A loop lysine stands out in this site on an MBL fold metallo-hydrolase from an unclassified Corynebacterium, offering a positive charge amid acidic and hydrophobic side chains. The binder is a nanobody. All structures and all gains or losses in binding described here are computed, and none has been checked by experiment.

Target sequence: MTDEQHNNLPTLHLDQISVGDMDNNCYLLYTKAGGTGGTGSTGGTDSTHPEHTGQALLVDAADNAHALLQLAEQHGVKITAVLTTHRHHDHVRALKDVLAATGATHYAPFLDAPALPAEVDVELHEGNTIPFAGRELKVHILRGHTPGGAALVAELEGVPHIFIGDSLFPGGLGKTTSESEFERLFHDVKQQIFDQYPDNTVIHPGHGASTTLGKERPELEDWWERRW

Starting nanobody, numbered sequentially rather than by an antibody scheme: QVQLQESGGGLVQAGGSLRLSCAASGNIYGINIMGWYRQAPGKERELVAGITSGGGAKYADSVKGRFTISRDNAKNTVYLQMNSLKPEDTAVYYCAVDRGEYSYEVEDMDYWGQGTQVTVSS

Co-folded model of the target and the binder:
């Protein structure tokens, strides 16, 4: 039984949109807005912690700030945190505008943070957490596609979901520019992700379709041999 | 391995149109970007247009407004509609695909077609 179950926290929900000419995925983790009276309450809005309701964490303010702000507005939630997974330009086109509009706390992995076009409030290291809606969401640092990208772990209805930026896609790792960077990324992804989480873990990449660790795990030896 | 079959090239007068087509077959799992690249004699190969499986598209500045890329995911086929052709568009046009990552860069393409000649006469 998780700390969330013992603390009566509001349920975490996930929505996403794809934006820009690279089909960048932007993920919204949120808790539903208030409406949790003490009587006759229903499921995910029934919480003893109203201070944790109506909040959102945005993963990658990649493009089209208006669409990202509308996504939060459609759910009636306030973006209180933004995570930038890595430094590549296509994942940060809307970052400055979203931060300006929301006042959200900006999290980014420490190795990529100096390259970002907006101020970083919290630089993340391996094993750090992001406080969100009464939880401490685990962060892993995965090196090789960039100097160091972030992967964010959230548990949704007992299942791990990992927002992994461009470090892992269905069918392979993110692109690297040298053999040593490939080896670094392979080892980081294997040790921090594949070896730590079960097969039903859902992987949410920076572009395209999701996958699970169970689908990808059998391919690790092939990826190591082909070097990409 | 992935096989790419291009078609639709040829000779056309300036101001004319051509439609290129490229079908991918074989082990197509994980193909994320399909694109058209071109190489004129003595020049480096360059992106013309690329498209993701979700429909995101990127165009070279020299072709914006004249060329349209589209994709049929069920047939694993990418199309390039080329309108208002200019002599400067003369080149060999190559289909290429990226697997396992999202990139439009020539250096990052994993498989290439054999190319089809487009010649635009003045």

That lysine, the target's Lys175, starts out in salt bridges with the binder's Asp98 and Asp110 in CDR3. CDR2 meets the target's Asp21, Met22 and Asp23, while Tyr29 in CDR1 rests on the target's Pro170 and Gly171. Each trial makes one mutation in the running best, initially this starting nanobody.

Mutating arginine 99 to tyrosine in CDR3 is disfavored by the calculation. The arginine lies against the target's Trp228, whereas the variant cannot be placed reliably. A flexible, positively charged side chain may suit the indole ring better than another aromatic does.

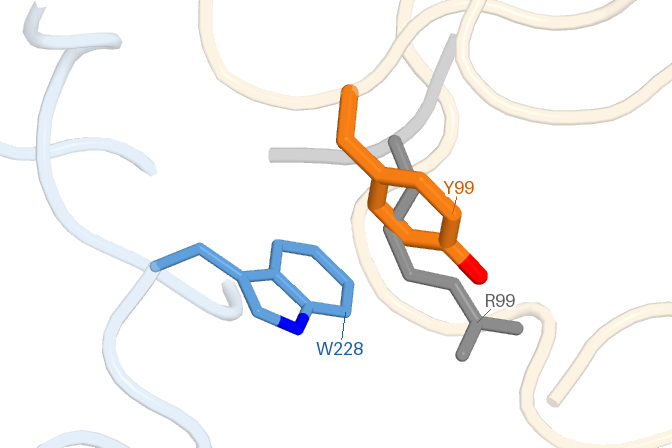
Arginine 99 to tyrosine near the target's Trp228, with the old side chain gray, the new one orange and target residues blue. Dashes in these pictures mark polar contacts in a single prediction; the text follows the consensus of the predictions, so the two can differ.

Changing tyrosine 104 to glutamate, also in CDR3, is predicted to diminish binding. The tyrosine hydrogen-bonds to the backbone of the target's Asp21 and leans on Met22; with glutamate, no dependable pose emerges. Losing the ring and bringing an acid near Asp21 could both contribute.

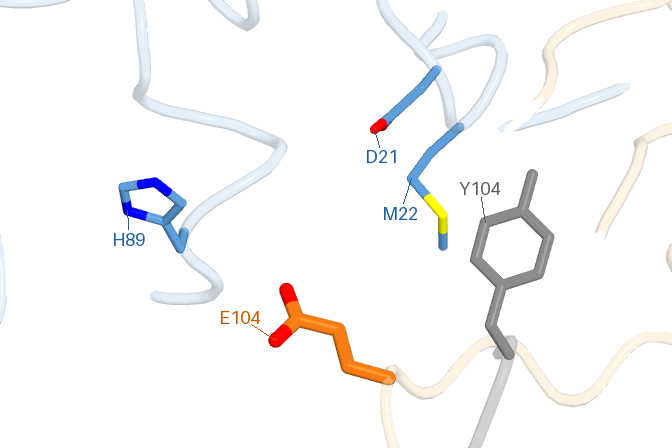
Tyrosine 104 to glutamate, overlaid on the earlier pose, with the target's Asp21, Met22 and His89.

Mutating tyrosine 104 to serine ranks worse too, and leaves the binding mode uncertain. Serine is neutral, so charge repulsion cannot explain both results. The likelier common cause is loss of the ring, which covers the target's Met22 and gives the reach to Asp21.

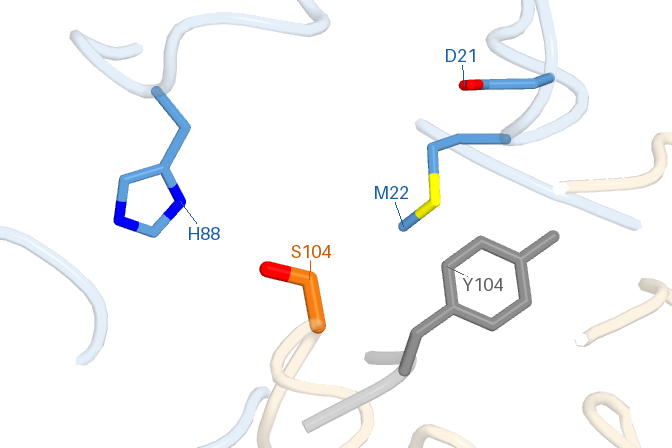
Tyrosine 104 to serine, overlaid on the earlier pose, with the target's Asp21, Met22 and His88.

The CDR3 mutation of aspartate 108 to tryptophan is expected to reduce affinity. The aspartate's backbone hydrogen-bonds to the target's Lys175, and the variant has no well-defined placement. The bulky ring may disturb the loop shape, or the negative charge may be missed.

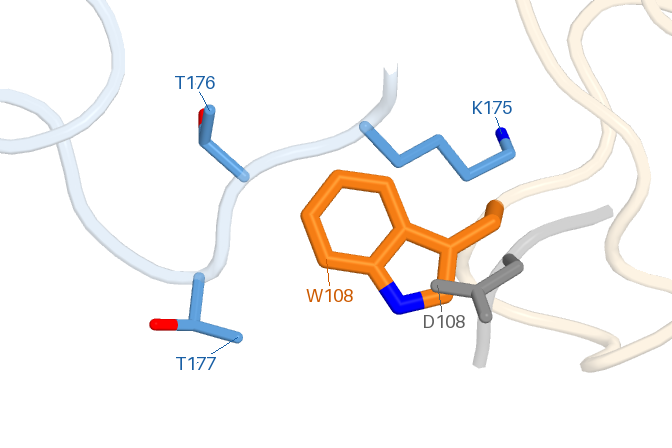
Aspartate 108 to tryptophan, with the target's Lys175, Thr176 and Thr177.

Changing glutamate 101 to glycine in CDR3 is predicted to boost binding greatly, and the variant becomes the running best. Glutamate presses against the target's Lys175, while glycine hardly reaches it. In the new design, the binder's neighboring Gly100 makes a backbone-to-backbone hydrogen bond with that lysine, suggesting that removing the side chain lets the loop settle closer.

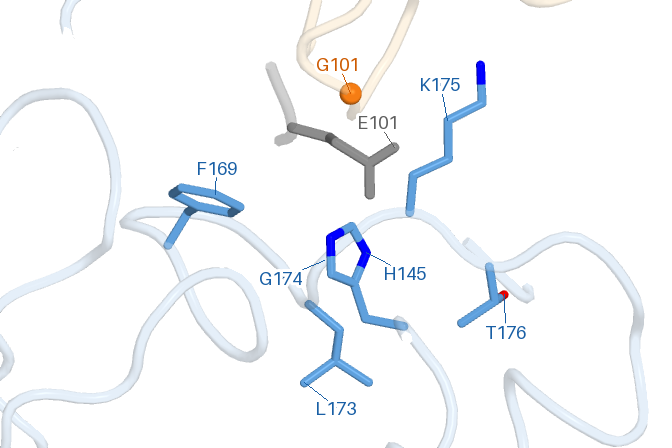
Glutamate 101 to glycine, with target residues including Phe169, Gly174 and Lys175.

Mutating glycine 100 to tryptophan ranks far worse. Glycine supplies that main-chain bond to the target's Lys175, and with tryptophan the complex is no longer modelled with confidence. This stretch probably needs glycine's small size or its backbone freedom.

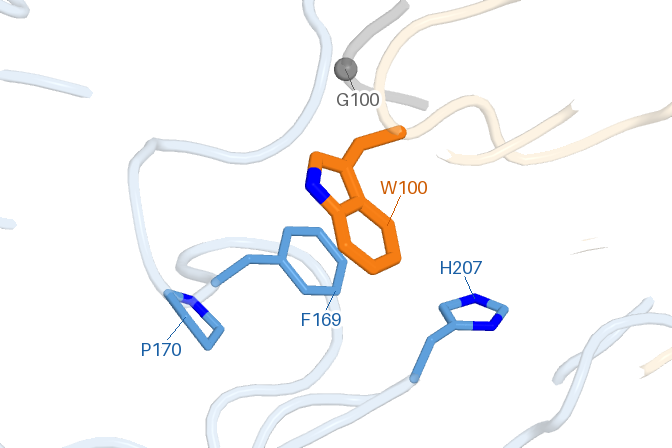
Glycine 100 to tryptophan, overlaid on the earlier pose, with the target's Phe169, Pro170 and His207.

With glycine 101 to asparagine, the nanobody is predicted to bind more weakly. Asparagine restores packing on the target's Lys175, and the binder's Tyr29 gains contact with the target's Pro170 and a hydrogen bond to Glu216. However, the binder's Gly56 loses its backbone hydrogen bond to the target's Asp23, and the binder's Asp98 loses its salt bridge. Both glutamate and asparagine trail glycine, so a side chain here may shift the wider interface unfavorably.

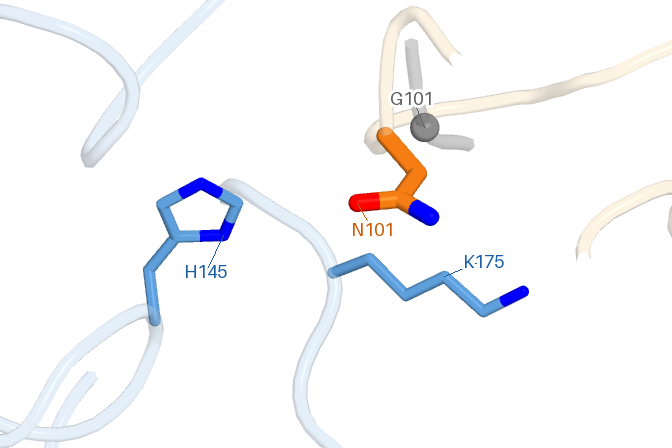
Glycine 101 to asparagine, with the target's His145 and Lys175.

Changing serine 103 to leucine in CDR3 is strongly disfavored by the calculation. Serine only grazes the target's Met22, and the leucine variant finds no reliable pose. So slight a contact does not explain so large a drop.

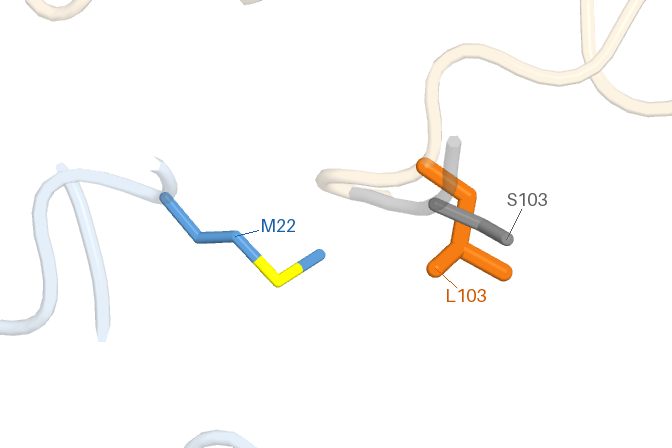
Serine 103 to leucine, with the target's Met22.

Mutating aspartate 98 to valine is expected to enhance affinity, and is carried forward alongside Gly101. The salt bridge to the target's Lys175 gives way to a marginal contact, while the binder's Tyr102 gains packing on the target's Met22. An exposed salt bridge often yields little once the cost of shedding water is paid, and better seating of the tyrosine may outweigh it.

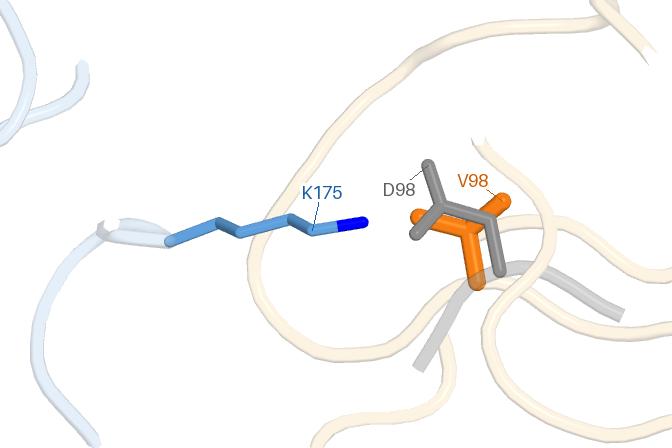
Aspartate 98 to valine, with the target's Lys175.

The mutation of tyrosine 102 to isoleucine is predicted to diminish binding sharply. This CDR3 ring nestles against the target's Met22, Phe169 and His207, whereas the variant's position is unresolved. A shorter, branched side chain probably cannot span that surface, hydrophobic though it is.

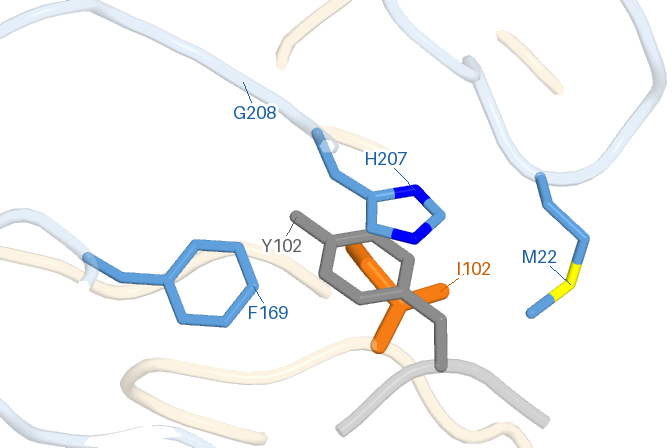
Tyrosine 102 to isoleucine, with the target's Met22, Phe169, His207 and Gly208.

In CDR2, changing glycine 54 to threonine ranks better and joins the running best. Glycine scarcely meets the target's Asp23, but threonine hydrogen-bonds to it and sits against the target's Gly208. The binder's Tyr29 also gains packing on the target's Pro170 and Glu216, with a hydrogen bond to the latter. Threonine's hydroxyl and compact shape seem to suit this polar spot, though the Tyr29 contacts may contribute.

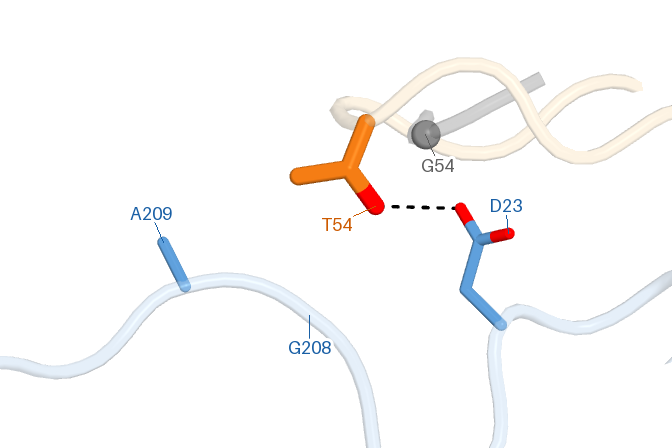
Glycine 54 to threonine, with the target's Asp23, Gly208 and Ala209.

Mutating alanine 57 to threonine in CDR2 leaves predicted binding about the same, so alanine stays. Either residue merely brushes the target's Asp21, and the added hydroxyl appears to find no partner on the target.

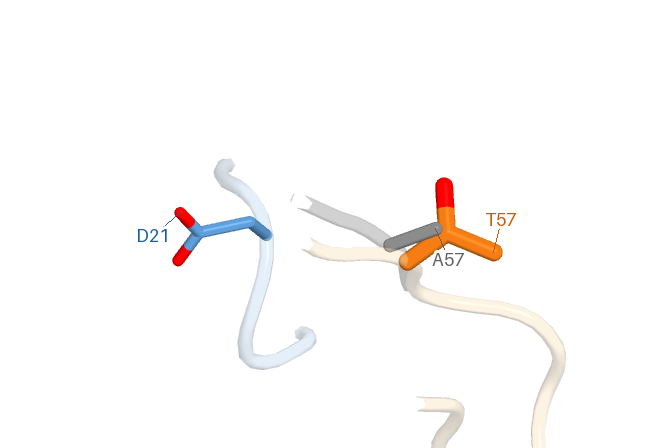
Alanine 57 to threonine, with the target's Asp21.

Changing methionine 109 to phenylalanine in CDR3 is disfavored by the calculation. Neither residue keeps a steady contact with the target, so the contacts offer no explanation.

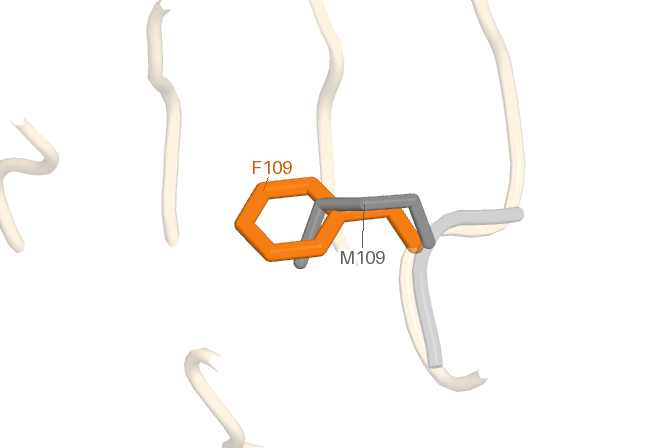
Methionine 109 to phenylalanine, with the old binder overlaid on the new pose and no target residue near enough to draw.

With tyrosine 102 to arginine, the nanobody is predicted to bind far more weakly. The tyrosine's fit against the target's Met22, Phe169 and His207 gives way to an uncertain pose. Neither arginine's length nor isoleucine's hydrophobicity substitutes, which points to a need for the aromatic ring.

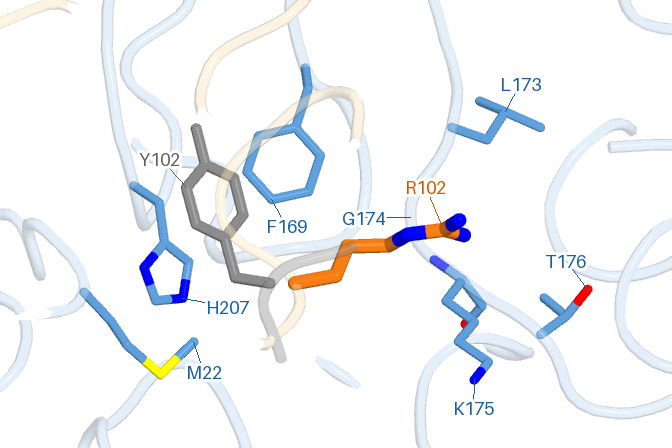
Tyrosine 102 to arginine, with target residues including Met22, Phe169, Lys175 and His207.

The best design overall combines glutamate 101 to glycine, aspartate 98 to valine and glycine 54 to threonine. It ranks far better than the start, and its interface is predicted with confidence.

Final sequence: QVQLQESGGGLVQAGGSLRLSCAASGNIYGINIMGWYRQAPGKERELVAGITSTGGAKYADSVKGRFTISRDNAKNTVYLQMNSLKPEDTAVYYCAVVRGGYSYEVEDMDYWGQGTQVTVSS

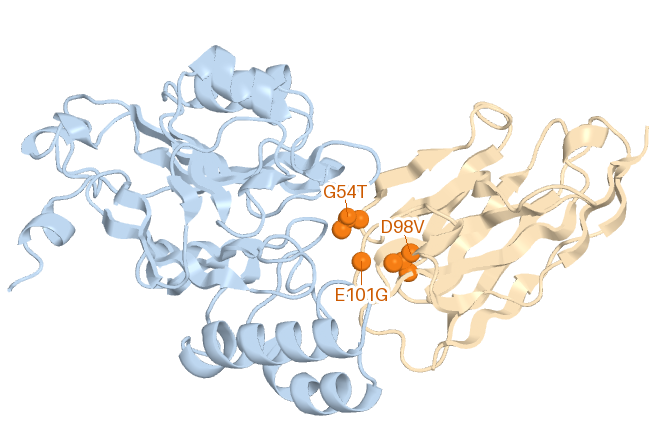
The final complex, with the target pale blue, the binder pale orange and the side chains that differ from the start as orange spheres.

Against this target, the predictions favor a binder that holds the target's Lys175 through the backbones of Gly100 and Asp108 and a salt bridge from Asp110. Nearby, they prefer glycine at binder position 101 and valine over aspartate at 98. They favor tyrosine at 102 for the target's Met22, Phe169 and His207, tyrosine at 104 for its Asp21 and Met22, and arginine at 99 for its Trp228. In CDR2, a small hydrogen-bonding threonine at 54 is favored, joining Thr52 and the Gly56 backbone around the target's Asp23. The binder's Tyr29 and Lys58 complete the modelled interface, though neither is varied.

The predictions argue against replacing Arg99, Tyr102 or Tyr104, against restoring a side chain at 101, and against bulkier hydrophobic residues at binder positions 100, 103, 108 and 109.